# Side-chain substitutions in a minibinder for an amidase

The starting design is a 65-residue minibinder that lays two helices against the strands and loops of its target, an N-acetylmuramoyl-L-alanine amidase from Lactobacillales (possibly a single domain of it).

Target sequence: MQIGQQNIGGHWYLFSKYNGAMQTGFQNLAEYGQDKTVYYNKEGQMQYGQQAIGNHWYLFSKYNGAMQTGFQNLAEYGQNKVVYYNEKGQMQYGLTKVNQKTYYLDEVSGEVRKRSTSSRKSLVFIR

Starting binder: DPAAFTDQQRARVRIYLRRFRRLGRAGASRARIRRAIIRILRSLSNFGFTRAQLRAVRRLLEREQ

Structure prediction before any mutation:
């Protein structure tokens, strides 16, 4: 019976320490002394890098699978953009408040964009 | 073609398609829409999509206009 964290064929898995059941989905590894949340796919394999899970983009460290949060520069993944992942690891879009500041994140790519003087000031009906 | 996409590839396309549809419903300009298509395809090229797969995704996005 396999239990705990196991590397099989170059892939990391997690088996219940109680009954050996292969675990899938998001798993917090604190009980194994590891301060991280990781993701195991439906085949049980730990996932790394940029992942589409459900209706959200996530980012897992390519070194240890740790779910990333906060602002992240995706240049090492070949994408010239900075994006924001919330506390649940989910990429955010649109007007998003972070630490008392409001950012505009691209509605499709999530890319952080500087706010400019809004042309909507010039669209006030006094014009 | 289902045989042309892995489950991972389909999931990536699905998320971009959802975001793209929202952009269209919000009344984005033709230029904004065109830029979004280019950025989506560029992003997907970093995930092992073939040229044929990228053409299929572009066609899908264009159909959503």
């Amino acid at each position: 019976m396999q239990i705990g964290q196991q590397n099989i064929g170059g892939h990391w898995y997690l088996f219940s320490k109680y009954n050996g059941a292969m675990q899938t989905g998001f798993q917090n590894l604190a009980e194994y002394g590891q301060d991280k949340t990781v993701y195991y796919n439906k085949e049980g394999q730990m996932q790394y890098g940029q992942q589409a899970i459900g209706n959200h983009w996530y980012l897992f460290s390519k070194y240890n699978g740790a779910m990333q949060t906060g602002f992240q520069n995706l240049a090492e993944y070949g994408q010239n953009k900075v994006v924001y992942y919330n506390e649940k690891g989910q990429m955010q879009y649109g007007l998003t408040k972070v630490n008392q500041k409001t950012y505009y994140l691209d509605e499709v790519s999530g890319e952080v964009r500087k706010r400019s003087t809004s042309s909507r000031k010039s669209l006030v009906f006094i014009r | 073609d289902p045989a042309a996409f892995t489950d991972q590839q389909r999931a990536r396309v699905r998320i971009y398609l959802r975001r793209f549809r929202r952009l269209g419903r919000a009344g984005a300009s033709r230029a904004r829409i065109r830029r979004a298509i280019i950025r989506i395809l560029r992003s997907l090229s970093n995930f092992g999509f073939t040229r044929a797969q990228l053409r299929a995704v572009r066609r899908l996005l264009e159909r959503e206009q």

On the binder's first helix, Arg12, Ile15 and Tyr16 gather around target Trp57, joined by Phe47 from the second helix. Binder Arg19, Leu23 and Ile40 meet target Val108, and binder arginines pair with the nearby Asp106, Glu107 and Glu111.

All structures and binding changes here come from computer prediction, with nothing measured in the lab. Each mutant is compared with its parent, the best design up to that point. Substitutions always refer to the binder.

## Q8K + I15G + F47R

What happens to binding with substitutions in both helices?

Result: Predicted binding is weaker. Lys8 loses the hydrogen bond to target Gln51, and Gly15 gives up isoleucine's contacts with Ala52, Asn55, His56 and Trp57. Arg47 keeps Trp57 but loses Gln50, and the binder sits differently.

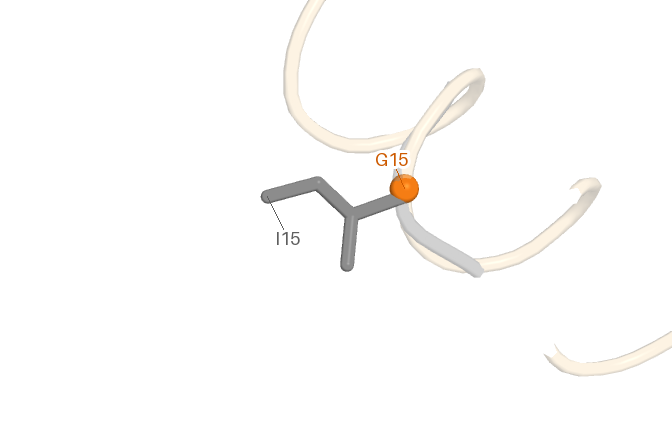
I15G with the parent laid onto the new pose, old side chain gray and new orange; target residues, blue in these close-ups, are too distant to draw. These views use one predicted model apiece and draw its polar contacts as dashes; the text counts only contacts that most of the models share.

## R32E + R39A + S43L

How does the second helix take these three substitutions?

Result: Binding is predicted to be much weaker, with no reliable placement of the binder. The parent's arginines form salt bridges with target Asp106 and Glu111, and its serine hydrogen-bonds to Gln79. The replacements are ill suited to those bonds, but their separate effects are unknown.

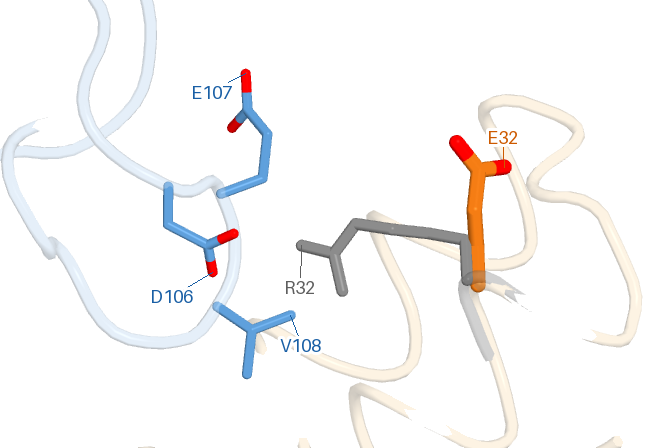
R32E laid onto the parent's pose, with target Asp106, Glu107 and Val108.

## I15G

What does glycine at position 15 do alone?

Result: Predicted binding is much weaker. The contacts with target Ala52 and Asn55 through Trp57 vanish, and the pose changes. Glycine probably leaves this patch unfilled and may loosen the helix. The contacts do not explain why Q8K + I15G + F47R suffers less.

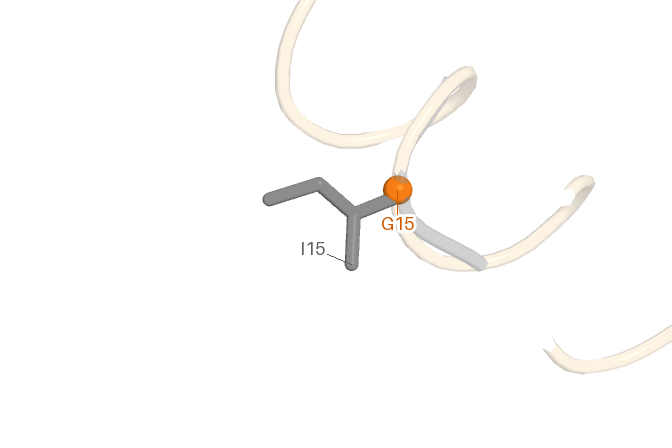
I15G with the parent laid onto the new pose, and no target residue near enough to draw.

## I15G + Y16F + R39M

How does that glycine fare with different partners?

Result: Modelled binding is again much weaker, and the pose is uncertain. Tyr16's hydroxyl goes, as does the charge that pairs Arg39 with target Glu111, although I15G alone could account for the decline.

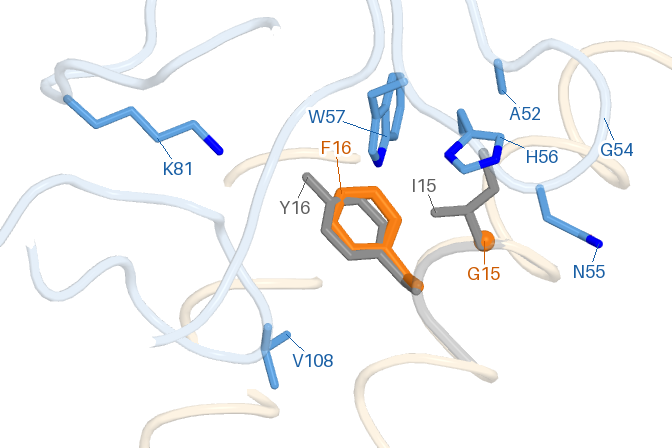
I15G and Y16F laid onto the parent's pose, near target Ala52, Asn55, Trp57 and Val108.

## I15T + Y16F + S43Q

What follows when threonine takes position 15 in this combination?

Result: The prediction is for much weaker binding, without a dependable pose. Threonine brings a hydroxyl where isoleucine lies against target Trp57, and glutamine lengthens the side chain that bonds to Gln79. Either could be costly.

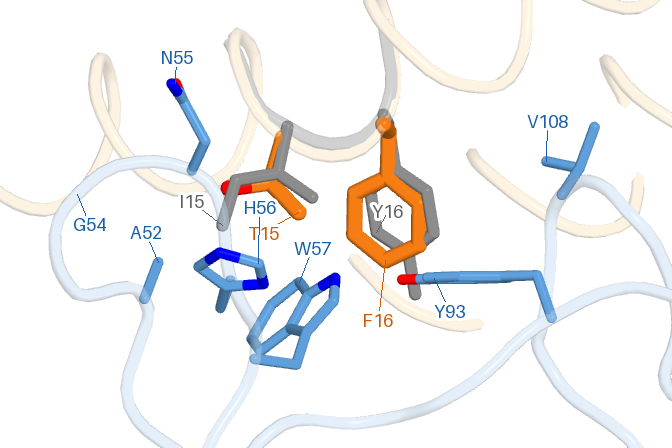
I15T and Y16F laid onto the parent's pose, near target Ala52, Asn55 and Trp57.

## Y16F

What is the effect of removing only the tyrosine's hydroxyl?

Result: Predicted binding is about the same. Phe16 still rests against target Trp57 and also reaches Val108, suggesting that the ring does the work. Elsewhere, new packing may offset the loss of binder Arg32's salt bridge to Asp106 and Ser43's hydrogen bond to Gln79. The parent keeps tyrosine.

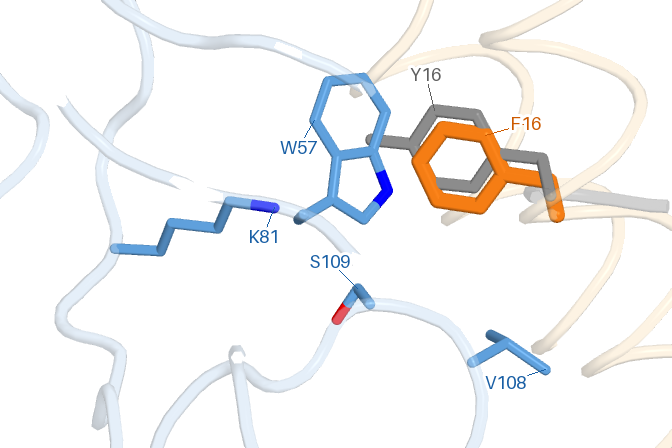
Y16F with target Trp57, Lys81, Val108 and Ser109.

## R12H

How does histidine compare with arginine at this first-helix position?

Result: It gives weaker predicted binding. His12 touches target Ala52 and Trp57, and binder Tyr16 gains Val108, but the hydrogen bond to the Gln50 backbone disappears. Arginine's reach probably matters.

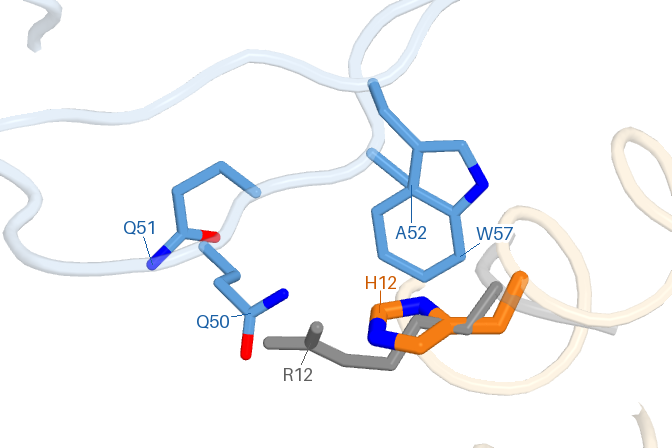
R12H with target Gln50, Gln51, Ala52 and Trp57.

## R12N + R32Q + R39I

What happens when three arginines become neutral residues?

Result: Computed binding is much weaker, and the binder's position is unresolved. The substitutions remove the side chains serving target Gln50, Trp57, Asp106 and Glu111, so no single loss can be blamed.

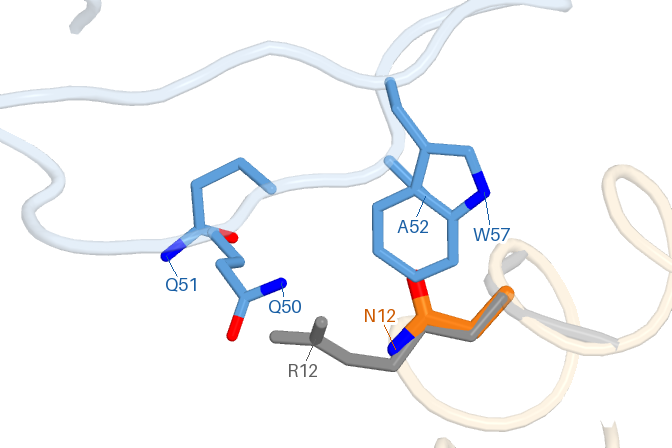
R12N laid onto the parent's pose, with target Gln50, Gln51, Ala52 and Trp57.

## Q8L

What does leucine do near the start of the first helix?

Result: This mutant is predicted to bind much more weakly and has no trustworthy pose. Leucine cannot reproduce glutamine's hydrogen bond to target Gln51, a plausible cause.

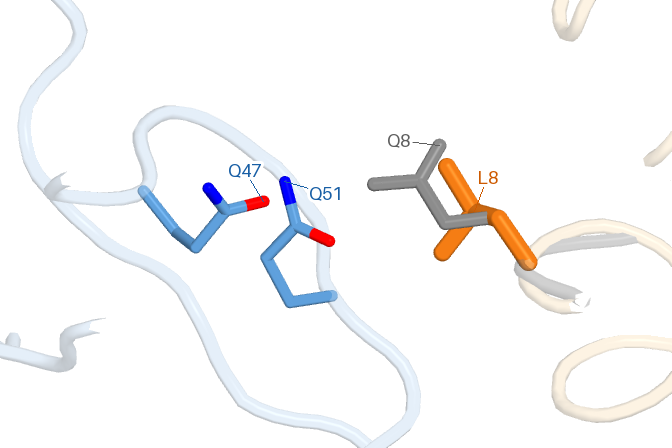
Q8L laid onto the parent's pose, with target Gln47 and Gln51.

## Q8K + Y16F + F47L

How does lysine at position 8 fare alongside two trimmed aromatic residues?

Result: Predicted binding is much weaker. The binder adopts another pose, in which Lys8 and Phe16 make no lasting contact and Leu47 retains target Trp57 but not Gln50. Since Y16F alone is tolerated, suspicion falls on the others or the combination.

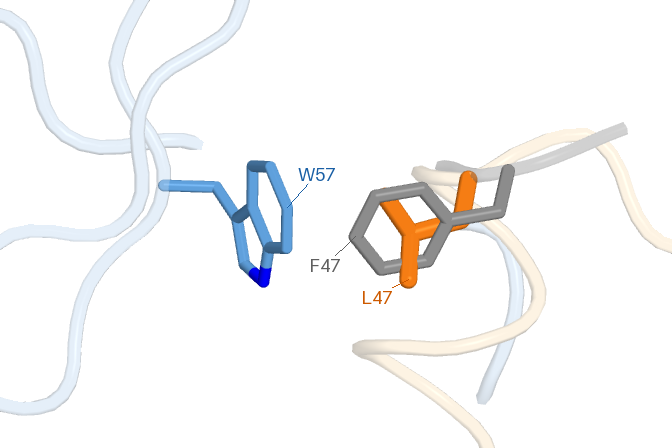
F47L with target Trp57, the parent laid onto the new pose.

## R19W + N46T + F47H

What comes of changing position 19 together with the far end of the second helix?

Result: Much weaker binding is predicted, and no pose is convincing. Tryptophan cannot replace Arg19's salt bridge to target Glu107. Asn46's bond to the Gly78 backbone and Phe47's contacts with Gln50 and Trp57 are also at risk.

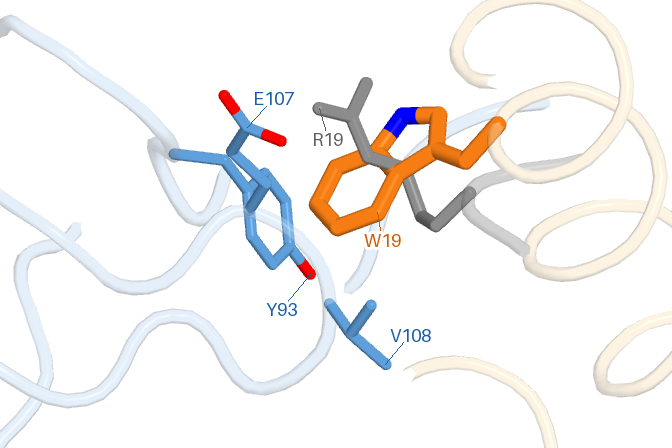
R19W with target Tyr93, Glu107 and Val108.

## Q8T

How does a small polar residue fare at position 8?

Result: Predicted binding is much weaker, with the placement in doubt. Threonine can hydrogen-bond but may be too short to reach target Gln51. Together with Q8L, this suggests that both length and polarity count.

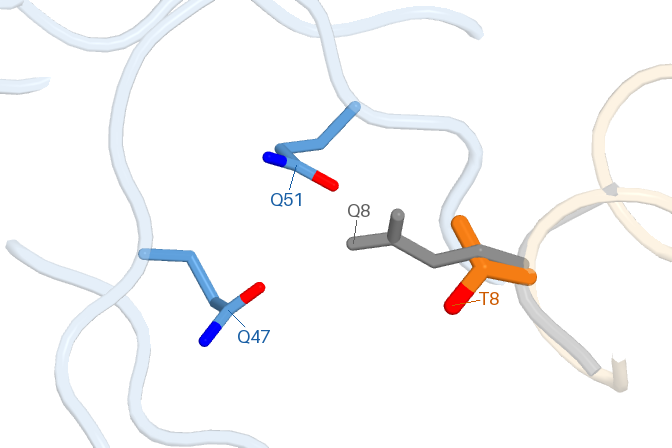
Q8T laid onto the parent's pose, with target Gln47 and Gln51.

## Q8L + R18Q + R39Y

What happens when Q8L accompanies two arginine substitutions?

Result: Modelled binding is much weaker, with no settled pose. Arg18's contact with target Asn55 and Arg39's salt bridge to Glu111 are at stake, but Q8L is so damaging alone that little can be learned about either.

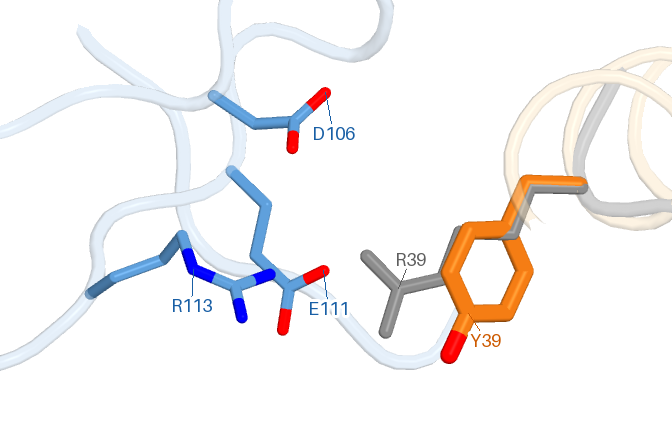
R39Y laid onto the parent's pose, with target Asp106, Glu111 and Arg113.

## R12E

What does reversing the charge at position 12 do?

Result: It makes predicted binding much weaker and leaves the pose unclear. Glutamate cannot donate a hydrogen bond to the target's Gln50 backbone, and an anion is probably a poor neighbor for Trp57's ring.

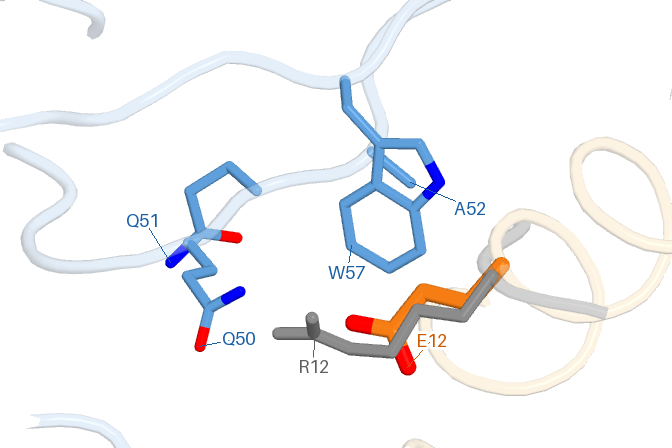
R12E laid onto the parent's pose, with target Gln50, Gln51, Ala52 and Trp57.

## R18N

How does asparagine compare with arginine at this first-helix position?

Result: Predicted binding is stronger, and this mutant becomes the parent. Arginine lies against target Asn55, whereas asparagine only grazes it. Binder Gln8's bond to Gln51 also drops out of this model, so the contacts do not explain the gain.

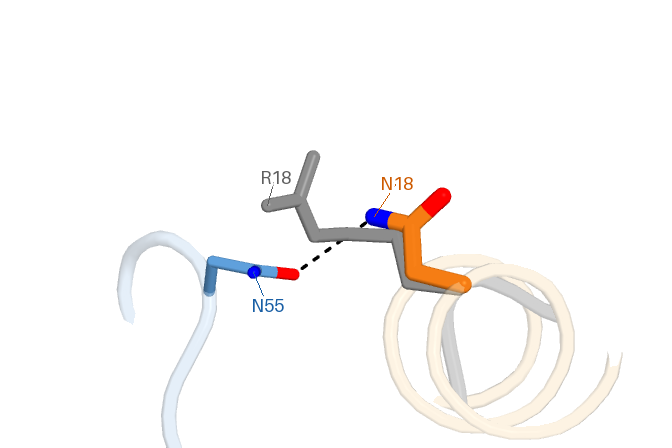
R18N with target Asn55.

## I15V + S43D + F47L

What do two smaller hydrophobic residues and an aspartate do to the new parent?

Result: Binding is predicted to be stronger, and all three substitutions carry forward. Val15 keeps target Asn55 and Trp57 while releasing Ala52 and His56, and Leu47 keeps Trp57 but not Gln50. Asp43 retains a backbone hydrogen bond to Gln79, trades serine's other bond there for packing, and forms a salt bridge with Lys81.

Elsewhere, binder Arg42 pairs with target Glu111, Leu23 meets Glu107 and Ala36 meets Val108, while Arg14 and Asn46 lose hydrogen bonds to the target backbone. The new charge pairs may help, but no substitution can be credited alone.

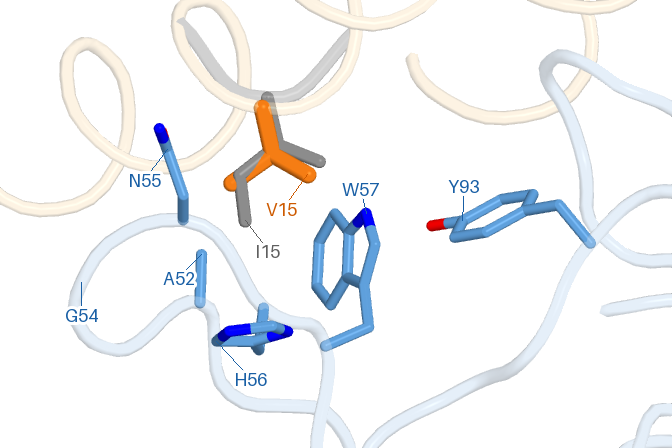
I15V with target Ala52, Asn55, His56 and Trp57.

## R19A

What happens when position 19 is cut back to a methyl group?

Result: Predicted binding is weaker. Alanine still touches target Val108 but loses Tyr93, along with both the salt bridge to Glu107 and the hydrogen bond to its backbone. Arginine's long stem and charged tip both appear useful.

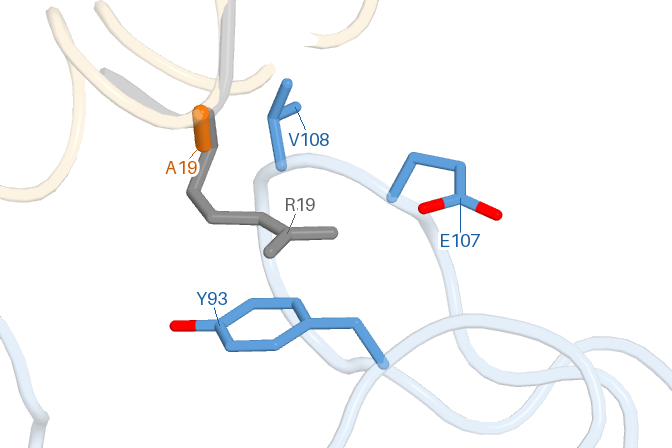
R19A with target Tyr93, Glu107 and Val108.

## F5L + Q8K + Y16F

How does a loop substitution combine with two in the first helix?

Result: The mutant shows much weaker predicted binding, and its pose shifts. Position 5 makes no persistent contact either way. Lys8 loses target Gln51, a bond this parent does make, and Phe16 leaves Trp57 and Val108. Binder Leu23, Ala36 and Asp43 also lose packing. Q8K is a suspect but is never tested alone.

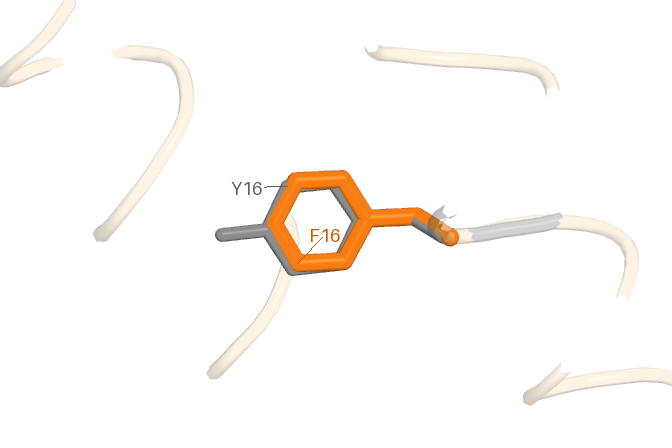
Y16F with the parent laid onto the new pose, and no target residue within drawing range.

## What this target wants from a binder

The best design overall carries I15V + R18N + S43D + F47L. It is predicted to bind more strongly than the starting design, and its interface is modelled with confidence.

Final binder: DPAAFTDQQRARVRVYLNRFRRLGRAGASRARIRRAIIRILRDLSNLGFTRAQLRAVRRLLEREQ

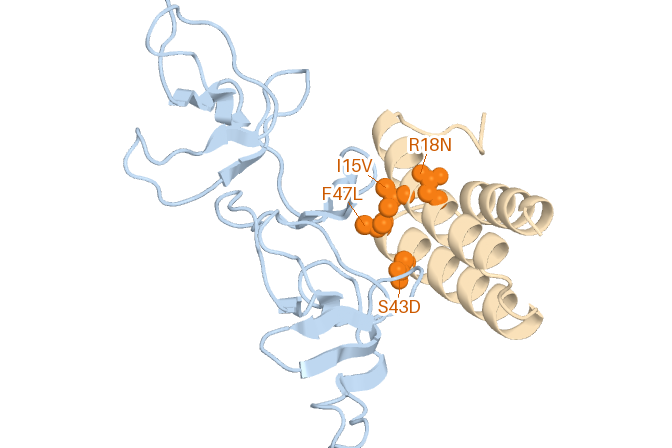
The whole final complex, target pale blue and binder pale orange, with side chains that differ from the start as orange spheres.

The predictions favor covering target Trp57 with a branched hydrophobic residue at binder position 15, an aromatic ring at 16 and a hydrophobic residue at 47. They favor glutamine at 8 for target Gln51, arginine at 12 for the Gln50 backbone and Trp57, and arginine at 19 for Tyr93, Glu107 and Val108. Asparagine is preferred to arginine at 18, where it hydrogen-bonds to target Asn55 in the final model.

On the second helix, the favored design sets Ala36 and Ile40 against target Val108, Arg39 against Asp106 and Glu111, Arg42 against Glu111, and Asp43 against Lys81. None of these positions is tested singly, so that pattern is less certain.

The predictions argue against glycine at 15, leucine or threonine at 8, histidine or glutamate at 12, and alanine at 19. Every mutant that replaces Arg39 or puts lysine at 8 also has weaker predicted binding, though always in company with other substitutions.